Biochemist: The target is a bacterial protein containing a blue (type 1) copper domain, and the binder is a nanobody.

Target sequence: MKFTTDRIEVTAGTTVRWTNNDQLQHTVTATDGSWDSGLINPGGSWTHTFTQPGEYSFHCTPHPFMKGVVVVRQP

Starting nanobody: QVQLQESGGGLVQAGGSLRLSCTTSGFTSNIVIMSWFRQAPGEEREFVGAINLRRNLIYYADSVKGRFTISRDNAKNTFYLQMNSLKTEDTAVYYCAAMSYDSSTGESSDYWGQGTQVTVSS

Modelled complex:
């Protein structure tokens, strides 16, 4: 079980949307805890706007081995 | 050394209540996520609920929502799972798990307790 896209590259100011196309509930949760979707039901989605450049690791709290990263570049 | 110790499990009749505890010790970096999981014999480990301590966000699996409540006591370094209106399908070994984050290194680490048995009889 893995995120469909486990590496996301955007520029600062970009809003990212995660959509759950699976039959299980998932979260997108920053590994430093700073953002967290809570449970996203099948067919649901969640958005987050990245304002600061950096690399932001995340995982699914119900499925902790599901991991990804958002790379945020300067505009 | 980092430890998570669950306690409070036992045998209870359907419709009853139990409170599980997860006592934490030995952490040198901040716990940012605290989760409860359960595993019945022959089944995969199932998510029960979590608290994100930086967001003050608590969420629960649908199977337990409205019946289970996560709370904490910072003075005792303890997290609780209050389980009400228990059903036989809640029978499982319950585990607490913690994700810590070290802001100086940017590294996160996962820790798991040993589990406590909850048995719900009809």
């Amino acid at each position: 079980m893995k995120f469909t896209t486990d590496r996301i590259e955007v520029t600062a100011g970009t809003t990212v949307r995660w959509t759950n196309n699976d039959q299980l509930q998932h979260t997108v949760t920053a590994t430093d805890g700073s953002w967290d979707s809570g449970l996203i039901n099948p067919g649901g989605s969640w958005t987050h706007t990245f304002t600061q450049p950096g690399e932001y690791s995340f995982h699914c709290t119900p499925h902790p081995f599901m991991k990804g990263v958002v790379v945020v570049r300067q505009p | 050394q980092v430890q998570l110790q669950e306690s409070g499990g036992g045998l209870v009749q359907a419709g009853g209540s139990l409170r599980l505890s997860c006592t934490t010790s030995g952490f040198t970096s901040n716990i940012v996520i605290m989760s409860w999981f359960r595993q019945a014999p022959g089944e995969e480990r199932e998510f029960v609920g979590a608290i994100n301590l930086r967001r003050n966000l608590i969420y629960y699996a649908d199977s337990v929502k409205g019946r289970f409540t996560i709370s904490r006591d910072n003075a005792k370094n303890t997290f609780y799972l209050q389980m009400n209106s228990l059903k036989t399908e809640d029978t499982a070994v319950y585990y607490c798990a913690a994700m810590s984050y070290d802001s100086s290194t940017g590294e996160s680490s996962d820790y798991w307790g040993q589990g406590t048995q909850v048995t719900v009889s009809s």

Where does the nanobody sit?

Structural biologist: Mostly on loops, spanning target Gln25 to Asn41 and Thr61 to Pro64, with His59 on a strand. Its CDR2 lies along target Asp32 to Leu39, while framework Phe37 and Phe47 cover target Pro62. Numbering is sequential along each chain, not by an antibody scheme. All structures and outcomes here are computed, and no experiment supports them.

Biochemist: What comes of changing the nanobody by R54K and S100E?

Structural biologist: That variant ranks better and becomes the parent sequence. In CDR2, Lys54 still touches target Gly33 and Ser34 but loses arginine's salt bridge and backbone hydrogen bond to target Asp32. CDR3 position 100 makes no lasting contact either way, though neighbouring Tyr101 gains target Thr31. These contacts don't readily explain the improvement.

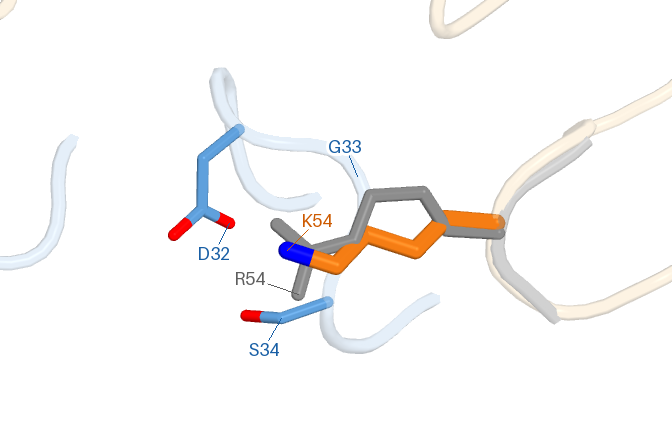
Binder change R54K, with the old side chain gray, the new one orange, and target Asp32, Gly33 and Ser34 blue. Throughout, dashed lines are the polar contacts of just the one model drawn; a bond that most other predictions lack is treated as absent in the text.

Biochemist: And S35K, K54R and M99R together?

Structural biologist: This scores above the parent sequence and replaces it. Binder Arg54 recovers its bonds to target Asp32, and Lys35 in CDR1 hydrogen-bonds to the backbone of target Thr61. In CDR3, Arg99 keeps methionine's contact with target His59 but not Thr31. Restored charge pairing plausibly contributes, though no change is isolated.

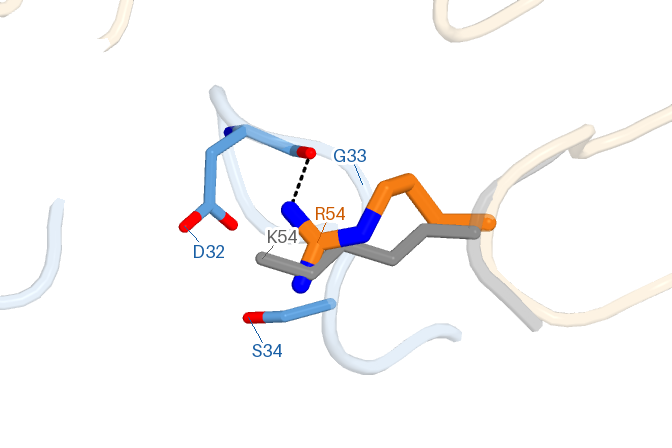
Binder change K54R beside target Asp32, Gly33 and Ser34.

Biochemist: How do Y59T and S108Y fare?

Structural biologist: They rank far worse, and the variant cannot be placed reliably. In the parent sequence, CDR2 Tyr59 lies against target Thr27, Gly38 and Leu39 and hydrogen-bonds to Asp36 and Thr61. Threonine is probably too short for that, although added bulk at CDR3 position 108, near target Thr31, could also matter.

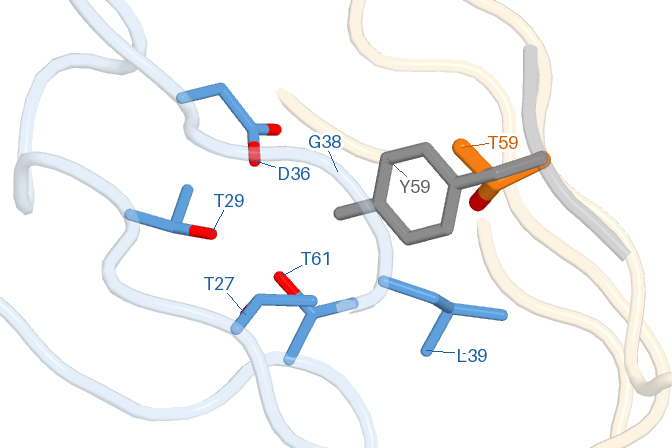
Y59T, overlaid on the parent sequence's pose, with target Thr27, Thr29, Asp36, Gly38, Leu39 and Thr61.

Biochemist: What about V32I, K35S and R99Y?

Structural biologist: That variant scores far below the parent sequence. CDR1 Ile32 still meets target Asp32, but binder Ser35 loses lysine's hydrogen bond. Binder Tyr99 touches target Thr31 and His59, while binder Arg54 loses its salt bridge, so the large ring may shift the fit of CDR2.

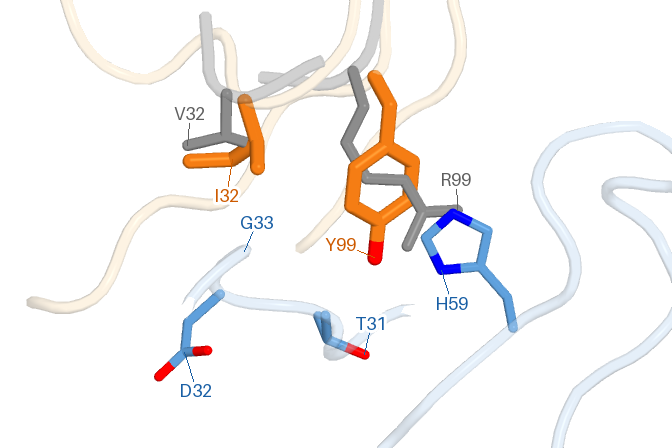
R99Y and V32I with target Thr31, Asp32, Gly33 and His59.

Biochemist: Suppose K35S comes with M34V instead?

Structural biologist: The ranking is essentially unchanged, so the parent sequence stays. CDR1 position 34 has no persistent target contact with either side chain. Binder Ser35 only grazes target Thr61, suggesting that lysine's hydrogen bond is dispensable.

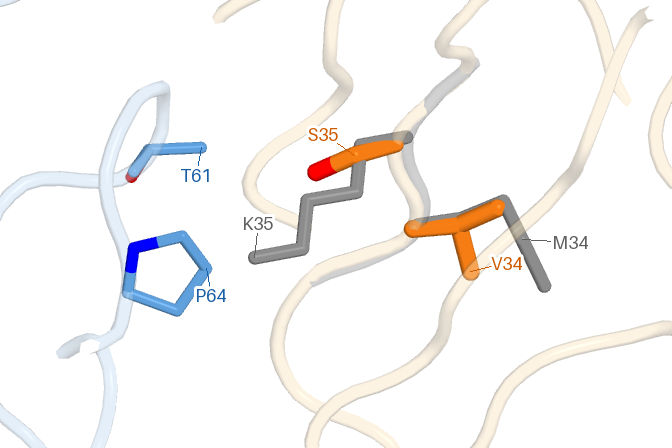
K35S and M34V with target Thr61 and Pro64.

Biochemist: And K35S with R99F?

Structural biologist: That pair is expected to hurt greatly. Like tyrosine, binder Phe99 rests against target Thr31 and His59. Again binder Arg54 loses its salt bridge and binder Asn52 its packing against target Gly33. Since K35S is tolerated alongside M34V, suspicion falls on the ring.

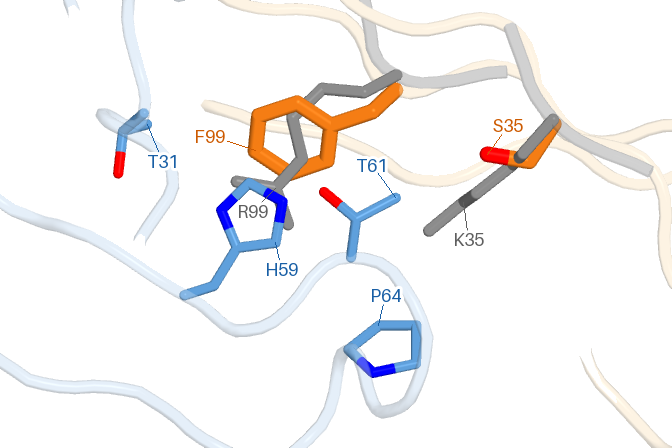
R99F and K35S with target Thr31, His59, Thr61 and Pro64.

Biochemist: What do R55I and D110Y do?

Structural biologist: They score about level with the parent sequence and aren't kept. CDR2 Ile55 retains target Ser34 and adds Asp36, while CDR3 Tyr110 settles against target Pro64, which aspartate hardly reaches. Extra contact doesn't guarantee a better rank.

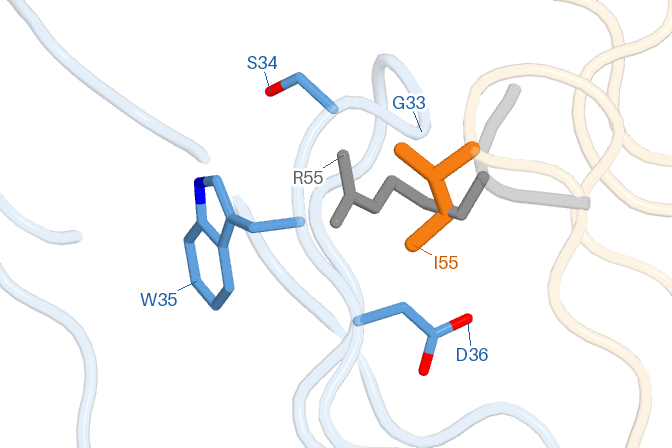
R55I beside target Gly33, Ser34, Trp35 and Asp36.

Biochemist: How about K35S with R99H?

Structural biologist: It ranks about the same, leaving the parent sequence in place. Binder His99 touches target His59 and hydrogen-bonds to the Thr31 backbone, and binder Arg54 keeps its salt bridge. Only position 99 differs from the phenylalanine variant, so histidine is preferred there, perhaps for being smaller and polar.

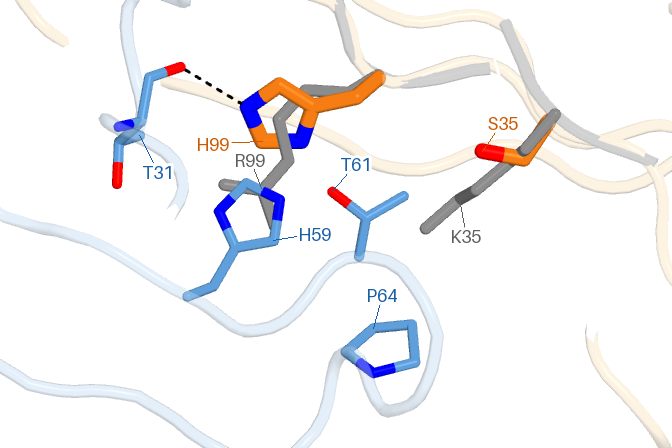
R99H and K35S with target Thr31, His59, Thr61 and Pro64.

Biochemist: Where do V32R and N52Q land?

Structural biologist: They score far below the parent sequence. Binder Arg32 gains a hydrogen bond to the backbone of target Asp32. In CDR2, Gln52 keeps asparagine's bond to the target Gly33 backbone but loses the one to Asp36. The longer amide may fit poorly, though Arg32 could share the blame.

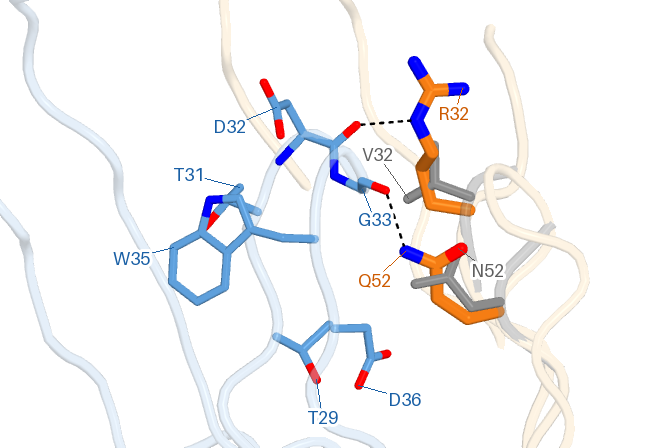
N52Q and V32R with target Thr29, Thr31, Asp32, Gly33, Trp35 and Asp36.

Biochemist: And R55S plus Y101L?

Structural biologist: That variant is far inferior by the score. Binder Ser55 only skims target Ser34, where arginine rests, and binder Leu101 keeps target Asp32 but loses Thr31. The salt bridge from binder Arg54 also goes, so the larger side chains may help hold this loop.

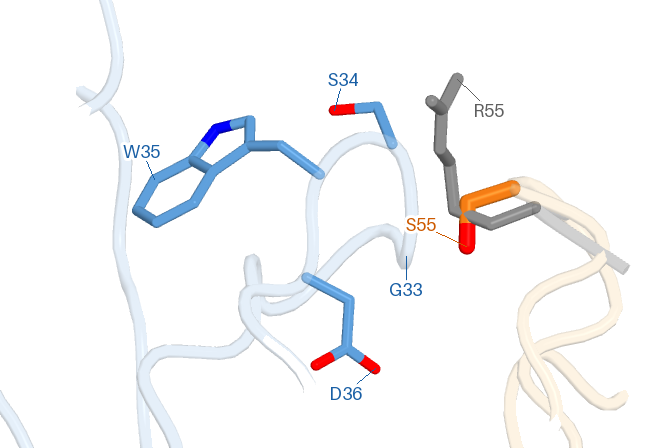
R55S beside target Gly33, Ser34, Trp35 and Asp36.

Biochemist: What happens with V32I and D110E?

Structural biologist: They make no appreciable difference and aren't carried forward. Binder Ile32 meets target Asp32 as valine does, and the longer binder Glu110 reaches target Pro64. Both preserve side-chain character, which may explain the tolerance.

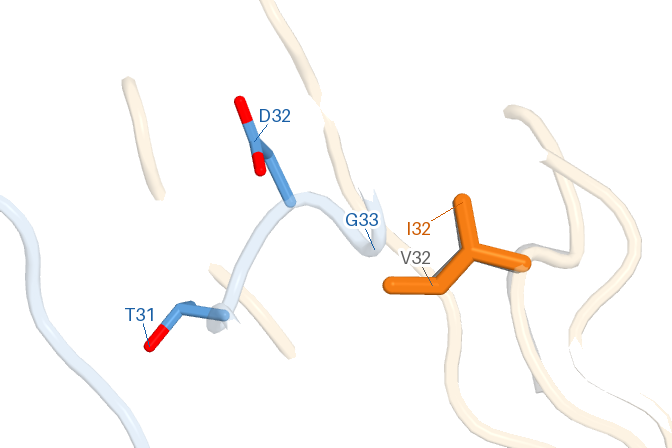
V32I beside target Thr31, Asp32 and Gly33.

Biochemist: What of R55H and R99I?

Structural biologist: Together they rank worse. Binder His55 scarcely reaches target Ser34, and binder Ile99 makes only glancing contact with target His59. Binder Lys35 also loses its hydrogen bond. Both replacements seem to lack arginine's reach.

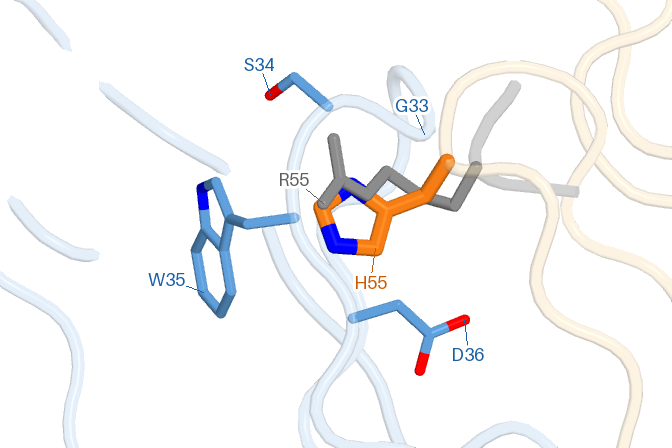
R55H beside target Gly33, Ser34, Trp35 and Asp36.

Biochemist: How does R54G with Y101K compare?

Structural biologist: It is expected to hurt badly. Binder Gly54 has no side chain to bond with target Asp32. Binder Lys101 forms its own salt bridge to that aspartate but loses target Thr31. Supplying the charge from elsewhere apparently cannot make up for both losses.

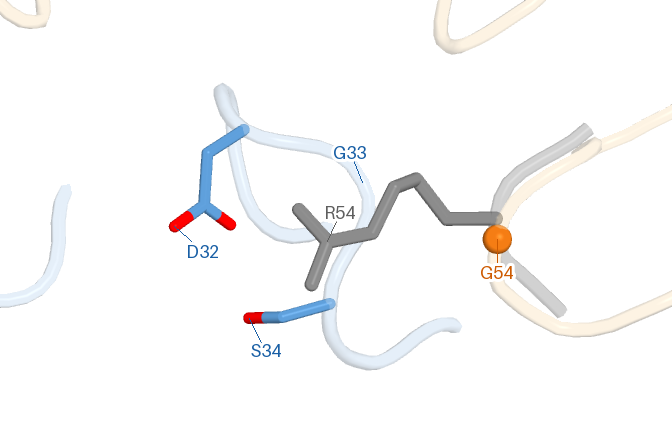
R54G beside target Asp32, Gly33 and Ser34.

Biochemist: And K35S combined with D110Y?

Structural biologist: This variant is superior by the score and becomes the parent sequence. Binder Ser35 gives up the bond to target Thr61, while binder Tyr110 lies against target Pro64, a natural partner for an aromatic ring. Binder Ile33, Phe47 and Arg99 gain contact with target Thr29, Thr61 and Thr31, respectively. Neither change brings an improvement in its earlier pairings, so the benefit may depend on the combination.

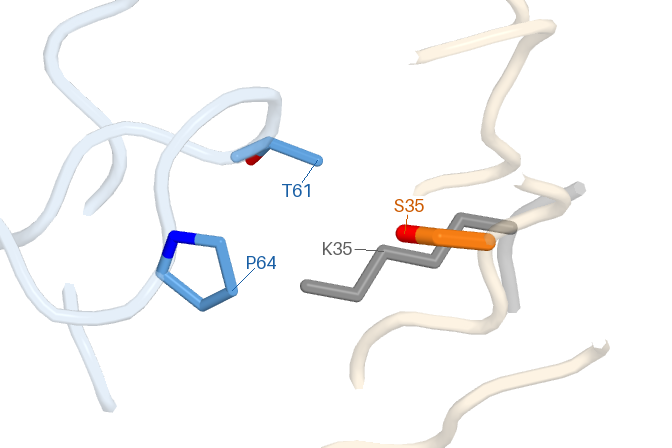
K35S with target Thr61 and Pro64.

Biochemist: From there, what about S35N, N52S and Y110K?

Structural biologist: They rank far worse. Binder Asn35 remains marginal at target Thr61, and binder Lys110 largely leaves target Pro64. Binder Ser52 bonds to target Asp36 but no longer Gly33, probably being too short to bridge them. The binder also loses Arg54's salt bridge and a hydrogen bond from Arg99 to target His59.

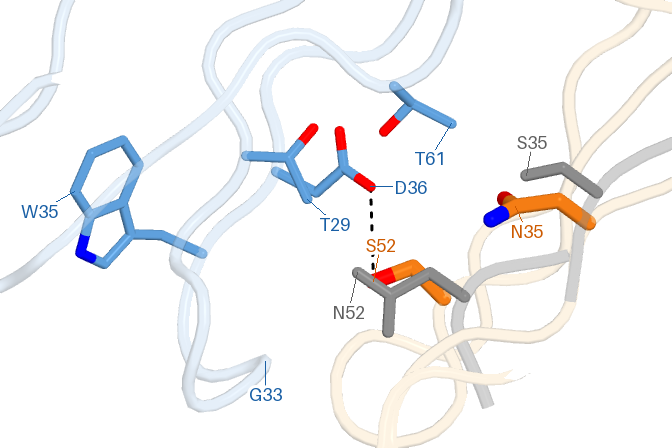
N52S and S35N with target Thr29, Gly33, Trp35, Asp36 and Thr61.

Biochemist: How do L57K, R99Y and Y110W do?

Structural biologist: The variant scores far below the parent sequence. CDR2 Lys57 trades leucine's packing against target Asp36 for backbone hydrogen bonds to Asp36 and Ser37. Binder Trp110 keeps target Pro64, but binder Tyr99 lacks arginine's hydrogen bond to target His59. That fits the earlier trouble with large rings there, without isolating it.

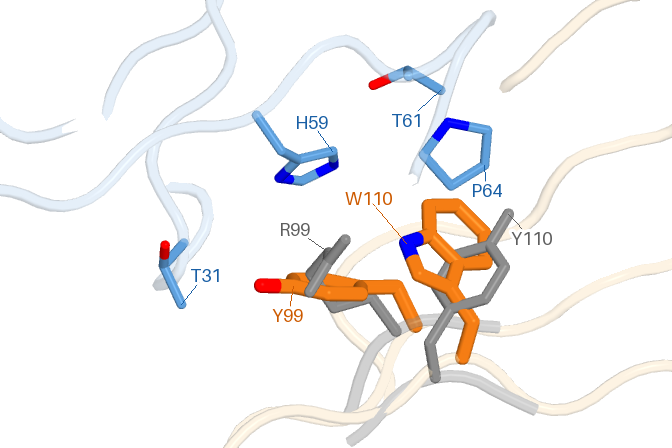
R99Y and Y110W with target Thr31, His59, Thr61 and Pro64.

Biochemist: And Y110W with I33S?

Structural biologist: That is inferior by the score. Binder Trp110 again covers target Pro64, but CDR1 Ser33 loses isoleucine's contact with target Thr29. New bonds from binder Arg99 to the target backbone at Ala30 and Thr31 don't rescue it. Lost nonpolar packing or tryptophan's bulk could be responsible.

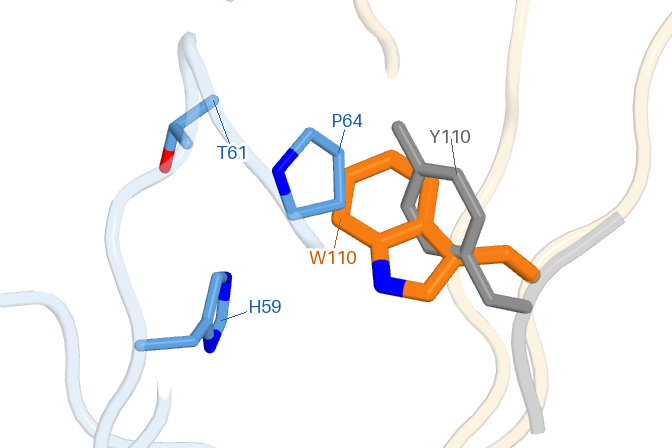
Y110W with target His59, Thr61 and Pro64.

Biochemist: What follows from Y59H and Y110M?

Structural biologist: They are expected to hurt severely. Binder His59 keeps the hydrogen bond to target Asp36 but loses target Thr27 and Thr61, while binder Met110 still touches target Pro64. Histidine probably cannot span the loops as tyrosine does.

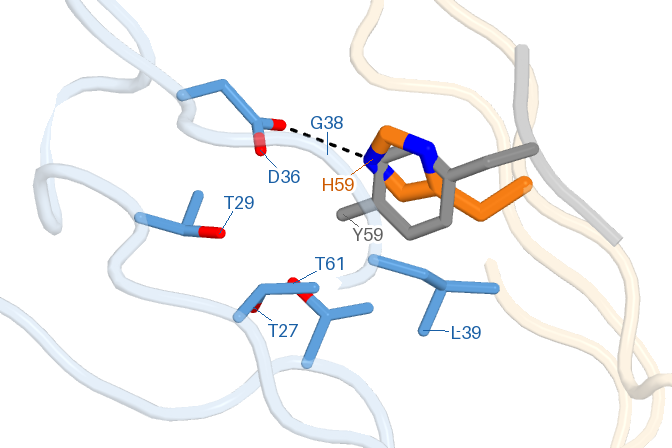
Y59H with target Thr27, Thr29, Asp36, Gly38, Leu39 and Thr61.

Biochemist: How about I33N and L57R?

Structural biologist: That variant ranks far worse. Binder Asn33 loses target Thr29, and binder Arg57 swaps packing for backbone hydrogen bonds to target Asp36 and Ser37. Polar replacements seem poorly suited here, though the two effects can't be separated.

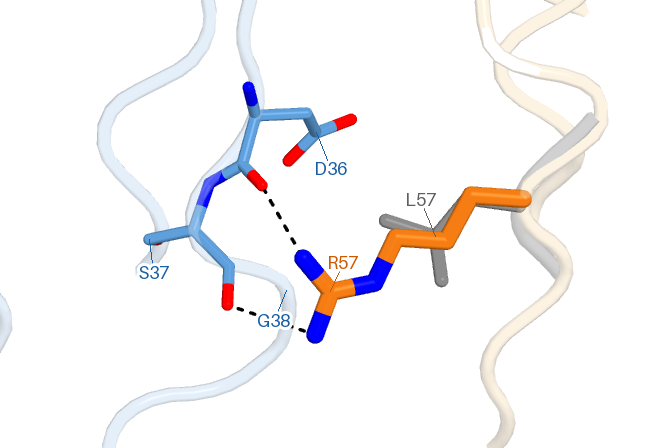
L57R beside target Asp36, Ser37 and Gly38.

Biochemist: Which design is best overall?

Structural biologist: The variant made with K35S and D110Y, which ranks far better than the start and has a confidently predicted interface. Positions 35 and 54 are back to their starting residues, leaving M99R, S100E and D110Y as the net changes.

Final nanobody: QVQLQESGGGLVQAGGSLRLSCTTSGFTSNIVIMSWFRQAPGEEREFVGAINLRRNLIYYADSVKGRFTISRDNAKNTFYLQMNSLKTEDTAVYYCAAREYDSSTGESSYYWGQGTQVTVSS

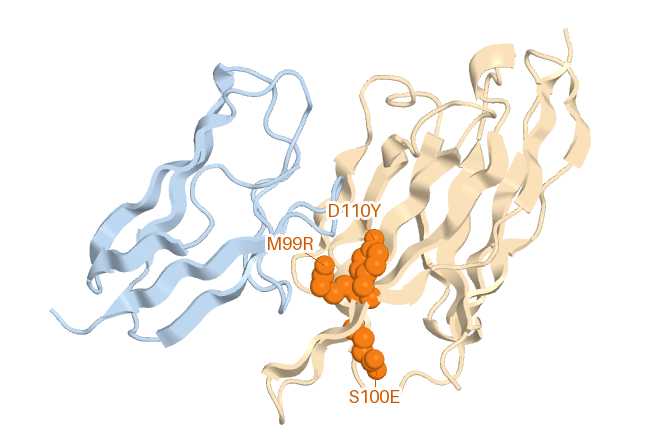
The whole final complex, with the target pale blue, the binder pale orange and side chains differing from the start as orange spheres.

Biochemist: So what does this target want from a binder?

Structural biologist: The predictions favor a CDR2 with Tyr59 spanning target Asp36 and Thr61, Asn52 bridging target Gly33 and Asp36, and a long positive side chain at 54, where arginine pairs with target Asp32. They favor nonpolar binder Ile33 and Leu57, with framework Phe37 and Phe47, never varied, covering target Pro62. In CDR3, they favor Arg99 against target His59, with histidine apparently tolerated, Tyr101 against target Thr31 and Asp32, and Tyr110 on target Pro64 when paired with binder Ser35.

They disfavor binders with phenylalanine or tyrosine at 99, smaller residues at 59, a different length at 52, glycine at 54, loss of the ring at 101, or polar residues at 33 and 57. Because the changes come in groups, most of these preferences remain inferences.